# Varying a minibinder against glutathione gamma-glutamylcysteinyltransferase

The target was glutathione gamma-glutamylcysteinyltransferase from Hyphomicrobiales, possibly a single domain of it.

Target sequence: MLRGTAFRPWFGVLVNGLTLDELADVVRTRFERPVHVVRDLSLPAFREAMKRSNDPGRRMIVNFHRGPLFGRGAGHFSPILGYLPNEDFVFVGDVNDHDRPFLVGSKRLWRTVTTIDGASGKGRGLLIVETTPRRDNPG

Starting minibinder: MEKIYRYRNQEIRVRARKRGDAVDVVITVTRDGREETYRLSLKGSPAQIAQLIKLLVFLIQEPD

A model of the two together, with the target as the first chain:
Amino acid sequence: MLRGTAFRPWFGVLVNGLTLDELADVVRTRFERPVHVVRDLSLPAFREAMKRSNDPGRRMIVNFHRGPLFGRGAGHFSPILGYLPNEDFVFVGDVNDHDRPFLVGSKRLWRTVTTIDGASGKGRGLLIVETTPRRDNPG
Amino acid sequence: MEKIYRYRNQEIRVRARKRGDAVDVVITVTRDGREETYRLSLKGSPAQIAQLIKLLVFLIQEPD
């Protein structure tokens, strides 16, 4: 039996054309986690966010345009697996069948994140989930 | 379909089944003998649904 309200039924938006705000809504409402959507970061602020991706209680998804990195493709969501501060490299995971995580300079990634997402009319950005303190009693 | 992800002391079980034009997905997280279950009904291409599931699994993993 499906629990509670599922996704909003409008636009077939559950997965196809999923925007950053819609992904955040799924996480917030279905998994009851604090979720932050962050857009329009300066490069220094973006680097600070990448450094924070190494924090144990923080999980981060990047919404970026694949074109500037790979010469083709469009908007995409990938996990940020970590940040190498000495090299200023971001370790980006992959959720496609190709399963090829990659390293990319923070400035290069940042440029792909500051693009406009045509589906939302807004900039791309980050989705950040913070772990709440450990649950001692589930009931 | 079923996949199991293990991360530290967590086991995350994902079960997916087609139901008409949707895919019903049950995600079960077990840690330290405690179990939480999340239920989703997803519409979209198989590839996009798989991508969303992997994103959600990544986001719900917790450090010890």

All structures and binding outcomes here come from prediction, and none was measured.

## 1. D24->S/L42->E

Both changes fell in binder strands, where D24 had no lasting target contact and L42 rested against the target's V15. Predicted binding was reduced, so the starting design remained the running best.

E42 formed a salt bridge with target R30, but the binder's K43 lost its backbone hydrogen bond to V15, and its Y7 lost a hydrogen bond to target R59. The new charge pair may have been poor compensation for a loosened strand, though D24->S was not tested separately.

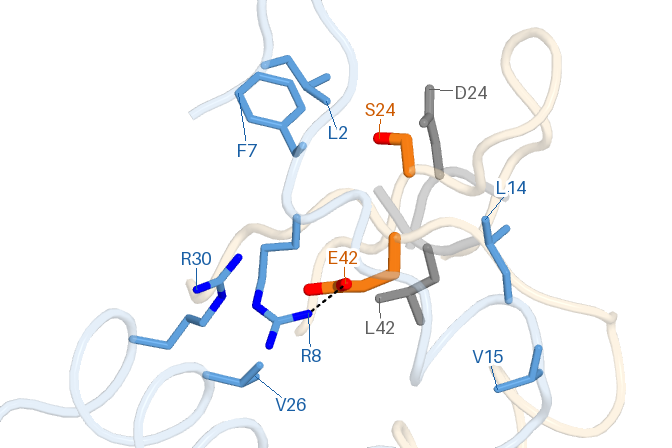
L42->E and D24->S with target residues including V15 and R30; old side chains are gray, new ones orange and the target's residues blue. Only one of the repeated predictions is pictured each time, with dashes for its possible hydrogen bonds; the text goes by what most predictions agree on, which may be fewer bonds.

## 2. R34->K/D64->E

Neither R34, in a binder strand, nor D64, at the chain's end, touched the target consistently. The prediction came out level, and the pair was dropped. Both replacements kept their charge and made no steady contact, which probably explains the indifference.

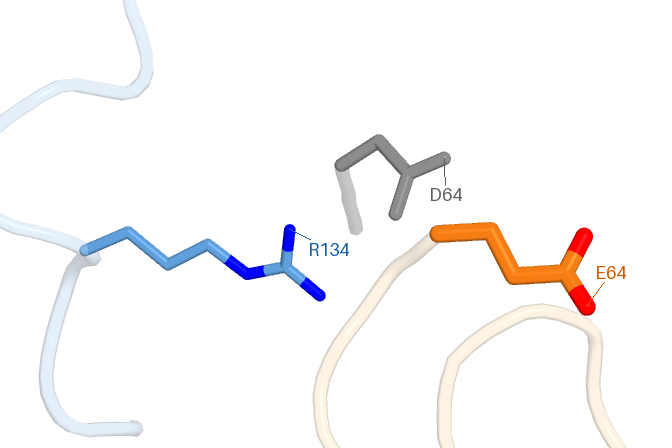
D64->E with target R134.

## 3. L56->Q/L59->I

In the binder's helix, L56 lay against target F31, while L59 reached the target's R59, I61, L127 and V129. This variant came out far behind in the prediction and was discarded.

No reliable bound arrangement emerged. A polar glutamine may have been ill suited to the aromatic face of F31, but the isoleucine could also have contributed.

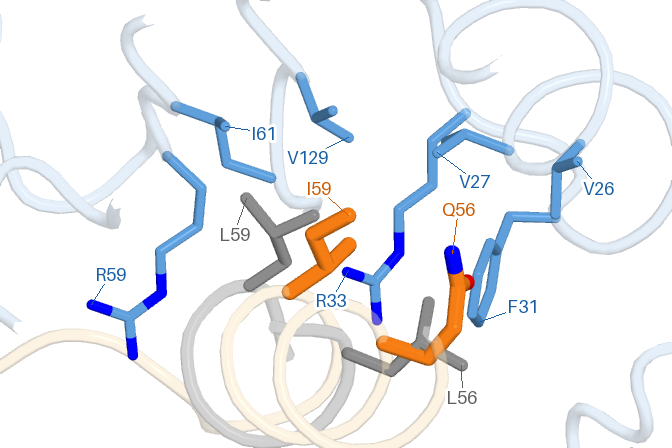
L59->I and L56->Q with target V27, F31, R59, I61 and V129.

## 4. Q51->M

The helix residue Q51 touched V95 in a target loop. Methionine was predicted to be harmless, but offered no reason to replace the running best. It kept the V95 contact and added neighboring N96, suggesting that a long side chain could lie here with or without a polar tip.

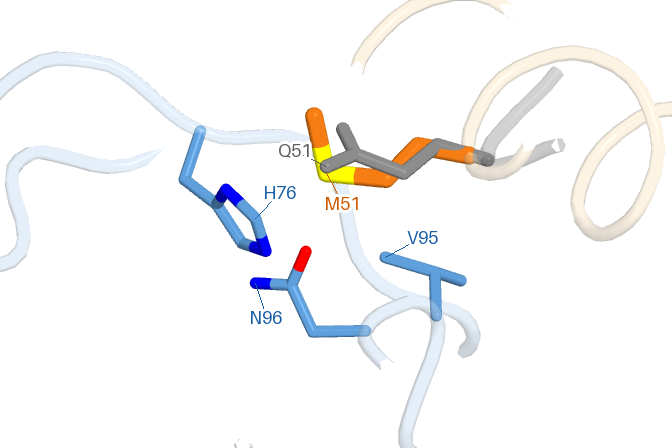
Q51->M with target H76, V95 and N96.

## 5. L56->I/E62->D

Binder L56 contacted target F31, and E62, in the tail after the helix, paired with target R33 and touched T131. Predicted binding was essentially unchanged, and neither change was kept.

I56 still met F31, consistent with a preference for a hydrophobic residue there. The shorter D62 gave up the salt bridge and made a backbone hydrogen bond with target R59. The binder's Y38 and R39 picked up target R8, while its Y7 and Q61 lost hydrogen bonds to R59, so gains and losses may have canceled.

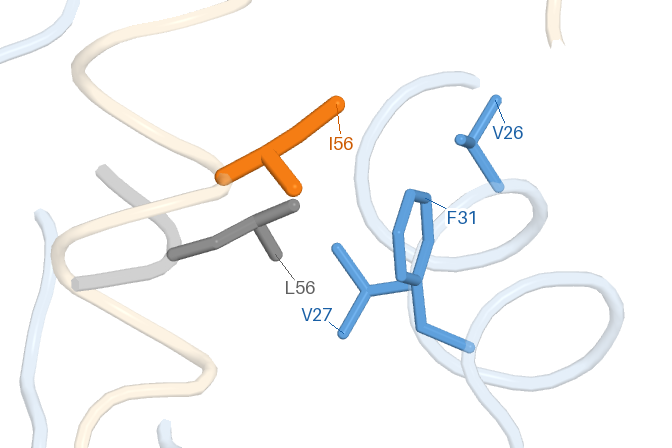
L56->I with target V26, V27 and F31.

## 6. F58->Q/L59->V

On the binder's helix, F58 covered the target's R59, I61, P79 and L81, and L59 sat against R59, I61, L127 and V129. The variant roughly tied with the running best in the prediction and was set aside.

Q58 retained only P79, while V59 kept most of the leucine's partners and exchanged L127 for V27. Apparently the interface did not depend on large hydrophobic side chains at these two positions.

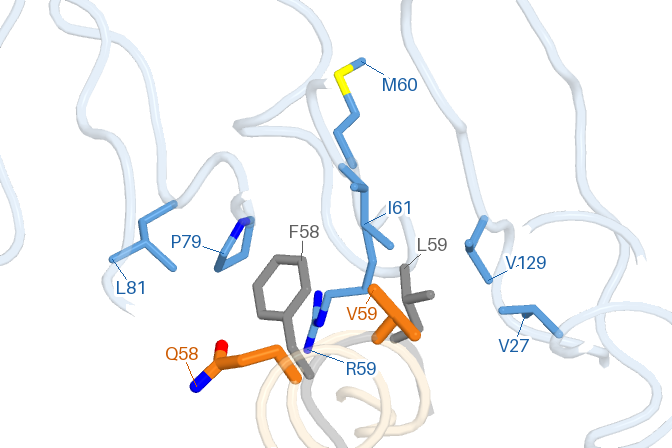
L59->V and F58->Q with target V27, R59, I61, P79 and V129.

## 7. R34->Y/L59->W

Binder R34 had no regular partner, whereas L59 faced the target strands bearing I61 and V129. The pair was computed to be strongly unfavorable and went no further.

The prediction could not place this binder with confidence. Tryptophan was plausibly too bulky for the space leucine had occupied, although an effect of Y34 could not be excluded.

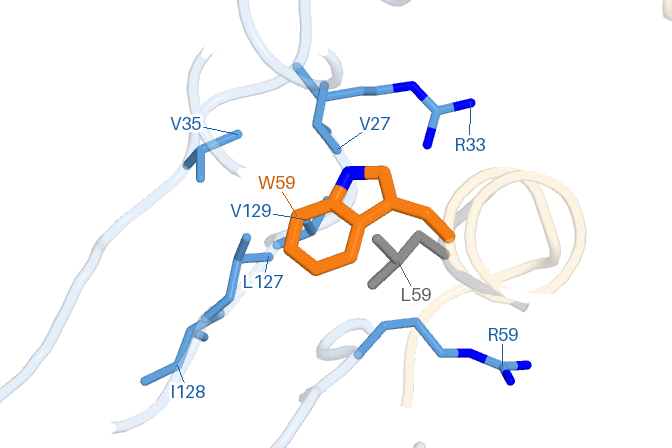
L59->W, overlaid on the earlier design's pose, with target V27, R59, L127 and V129.

## 8. K54->Y

K54, on the binder's helix, leaned on target V95. Tyrosine left predicted binding about where it was, so lysine stayed. Y54 preserved the V95 contact, lay against target D94 and hydrogen-bonded to its backbone. These additions did not translate into an advantage.

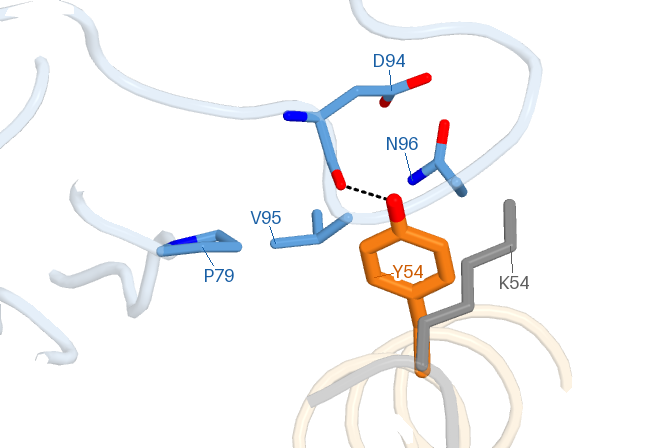
K54->Y with target P79, D94, V95 and N96.

## 9. S41->T/F58->H

S41 sat in a binder strand without a steady partner, and F58 covered the target's R59, I61, P79 and L81. Predicted binding was improved, making this variant the running best.

T41 made a backbone-to-backbone hydrogen bond with target V13, near the existing link between binder K43 and target V15. Threonine favors strand geometry and may have steadied this pairing. H58 stayed on P79 and hydrogen-bonded to the backbone of target M60, which phenylalanine's ring could not do. Either change, or both, might have supplied the gain.

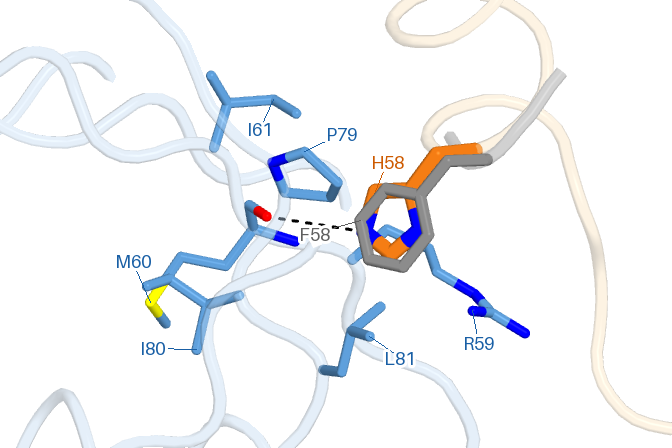
F58->H with target R59, M60, I61 and P79.

## 10. I60->L/P63->L

At the end of the binder's helix, I60 touched target F31 and made a backbone hydrogen bond with R33. In the tail, P63 lay on the target's P56 and G57. The changes were predicted to be harmful and were not adopted.

L60 held on to F31 but lost the hydrogen bond, and L63 met target T131 instead of the P56 loop. Removing proline's rigidity may have let the tail shift, though the two changes could not be separated.

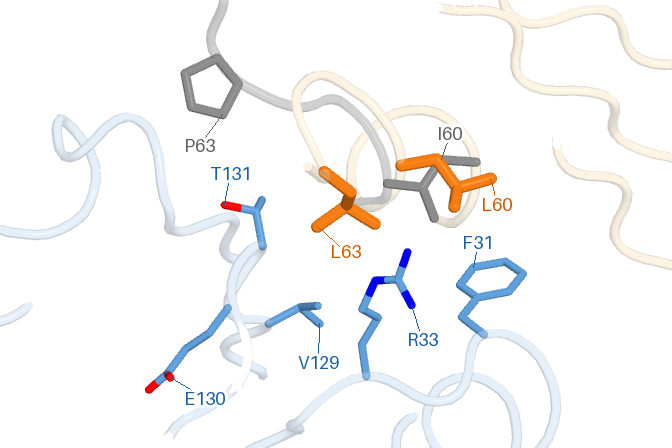
P63->L and I60->L, with the old binder overlaid on the new pose, beside target F31, R33 and T131.

## 11. L59->A

Binder L59 still reached the target's R59, I61, L127 and V129. Alanine came out ahead in the prediction and joined T41 and H58 in the running best.

A59 made only light contact, including with target V27, so extra packing did not explain the gain. A small side chain may have let the helix settle more comfortably. That would fit the tolerated valine variant and the setback with tryptophan, although both of those carried a second change.

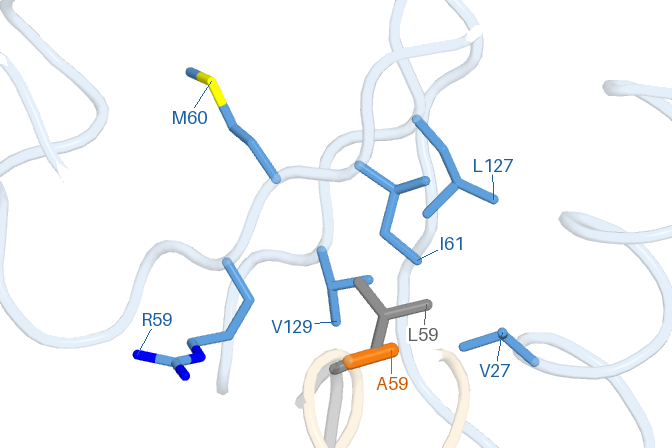
L59->A with target V27, R59, I61, L127 and V129.

## 12. Q51->F

Binder Q51 again started out against target V95. Phenylalanine was computed to be neutral and was not retained. Its ring reached target F77 as well as V95, but, as with methionine, added hydrophobic contact brought no evident benefit. This position seemed permissive.

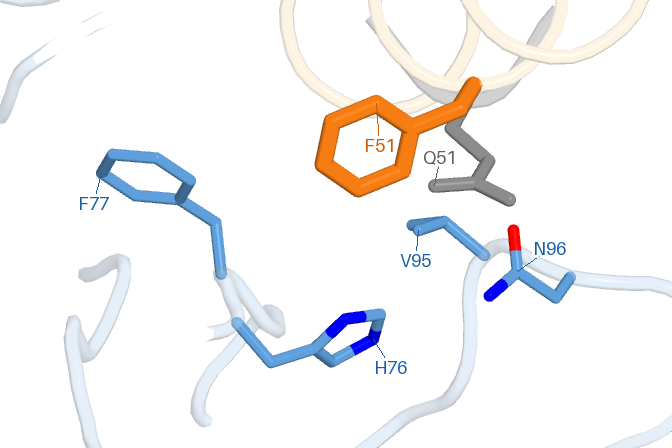
Q51->F with target H76, F77, V95 and N96.

## 13. H58->F

In the running best, H58 touched target P79 and hydrogen-bonded with R59 and the backbone of M60. Restoring phenylalanine left predicted binding much the same, and histidine remained.

F58 kept a backbone hydrogen bond to target R59 and lay against R59, I61 and P79. Hydrophobic contact seemed able to stand in for histidine's polar bonds. This cautioned against crediting H58 alone for the gain in variant 9, although A59 had since altered its surroundings.

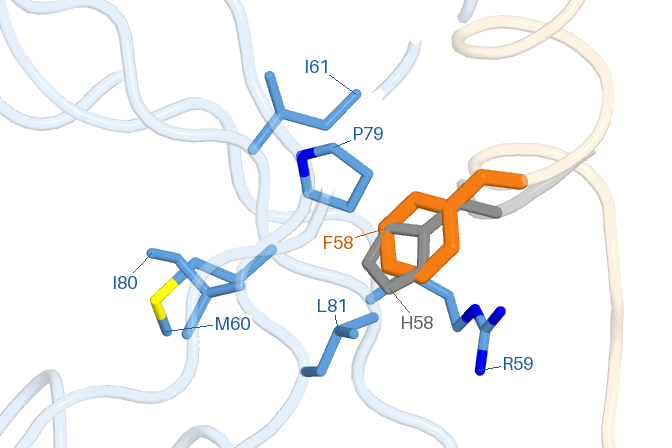
H58->F with target R59, M60, I61 and P79.

## 14. T41->K/H58->E

Binder T41 paired its backbone with target V13, while H58 engaged the target's R59, M60 and P79. Predicted binding was sharply reduced, and the running best stood.

The variant had no dependable pose to inspect. Lysine might have weakened the strand pairing, or glutamate might have been costly to bury beside P79, despite the nearby arginine. Since the variant with uncharged Q58 had been tolerated, charge was a likelier problem than loss of the ring.

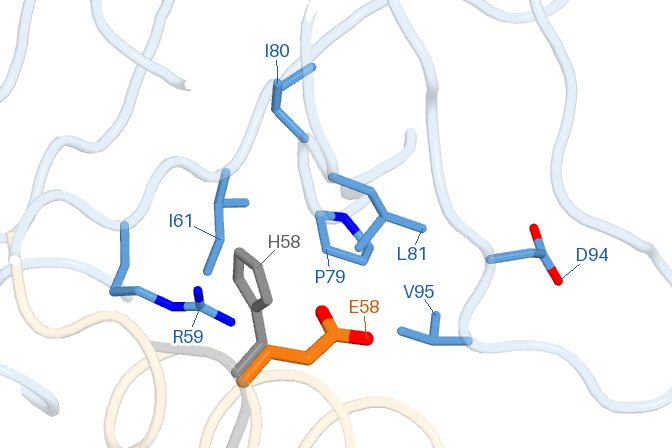
H58->E, overlaid on the earlier design's pose, with target R59, I61, P79 and L81.

## 15. L55->Y

L55 projected from the binder's helix into a site formed by the target's I61, F77, S78 and V95. Tyrosine was predicted to be very harmful and was rejected.

No convincing complex was found, and here a single change was responsible. The largely hydrophobic site probably lacked room for a rigid ring, or a partner for its hydroxyl.

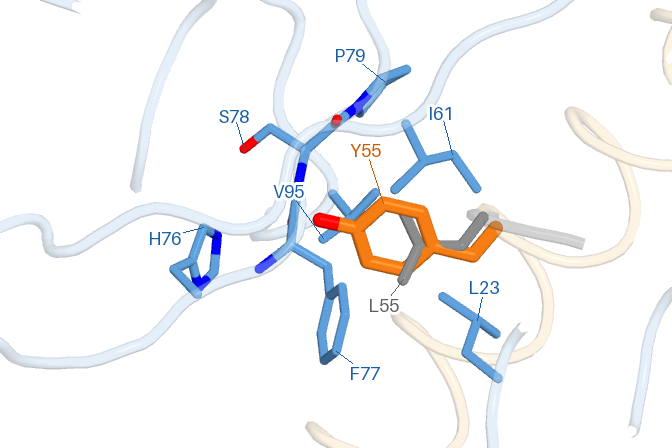
L55->Y, overlaid on the earlier design's pose, with target I61, F77, S78 and V95.

## 16. K18->P/R31->H

Binder K18 and R31 occupied separate strands, and neither made lasting contact with the target. The pair was computed to be favorable and was carried into the running best.

P18 and H31 did not engage the target either. Elsewhere, binder Q61 settled against target R59, and P63 gained T131 and P133, while Y7 lost its hydrogen bond to R59. The contacts gave no direct explanation, though a subtle change in the fold or its lower positive charge might have mattered.

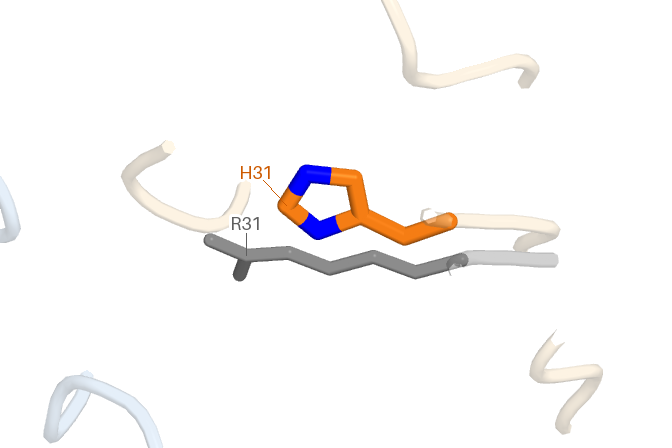
R31->H, with no target residue near enough to be drawn.

## 17. Y38->R/I60->V

Y38, in a binder strand, and I60, in the helix, both touched target F31 and hydrogen-bonded with R33, I60 through its backbone. The variant fell well behind in the prediction and was dropped.

Its placement on the target was uncertain. Arginine would have replaced an aromatic partner of F31 and brought positive charge near R33, while valine would have offered less hydrophobic cover. Either could have hurt.

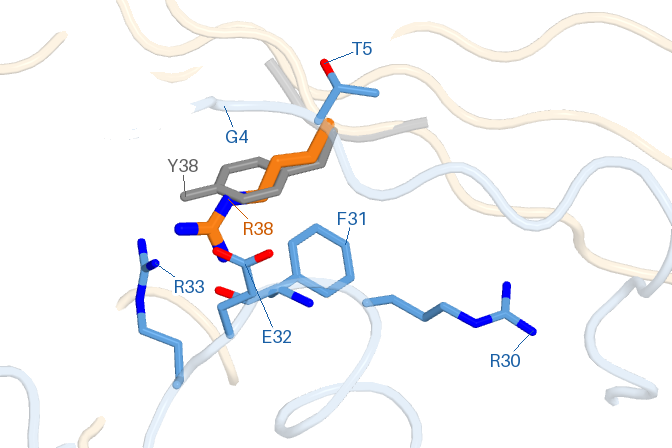
Y38->R, overlaid on the earlier design's pose, with target R30, F31 and R33.

## 18. L55->Y/A59->E

Binder L55 sat among the target's I61, F77, S78 and V95, and A59 only grazed V27, R59, I61 and V129. The combination was computed to be highly unfavorable, leaving the running best intact.

Again no trustworthy pose appeared. L55->Y had already done that alone, so the result showed only that glutamate did not rescue it.

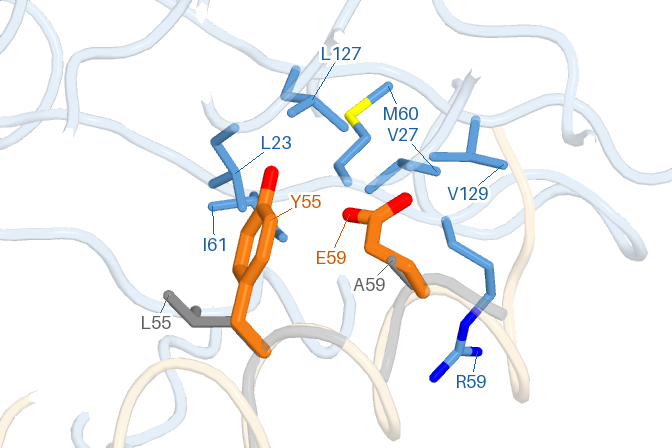
L55->Y and A59->E, overlaid on the earlier design's pose, with target V27, R59, I61 and V129.

## What this target wants from a binder

The overall best was variant 16, carrying K18->P/R31->H/S41->T/F58->H/L59->A. It came out far ahead of the starting design in the prediction, with a confidently modelled interface.

Final sequence: MEKIYRYRNQEIRVRARPRGDAVDVVITVTHDGREETYRLTLKGSPAQIAQLIKLLVHAIQEPD

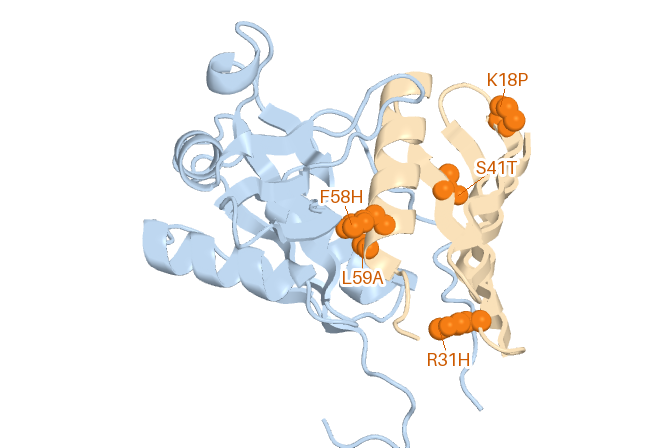
The whole final complex, with the target pale blue, the binder pale orange and side chains that differ from the start as orange spheres.

The predictions favored a helix with well-fitted hydrophobic side chains. Binder position 55 preferred leucine to tyrosine against target I61, F77 and V95. Position 59 did best with alanine, and position 56 accepted leucine or isoleucine against target F31. That ring was also surrounded by the binder's I27, Y38, L40 and I60.

Beside the helix, the favored design paired the backbones of T41 and K43 with target V13 and V15, with hydrophobic L42 between them. At position 58, histidine and phenylalanine served about equally against target P79. The tail held Q61 on target R59, E62 on R33 and P63 on the P56 loop, though the E62 salt bridge seemed dispensable. Positions 51 and 54 tolerated aromatic residues without a predicted gain.

The clearest thing to avoid was tyrosine at 55. Paired changes also argued, less conclusively, against great bulk at 59, a polar residue at 56, new charges at 38, 41, 42 or 58, and replacing I60 or P63.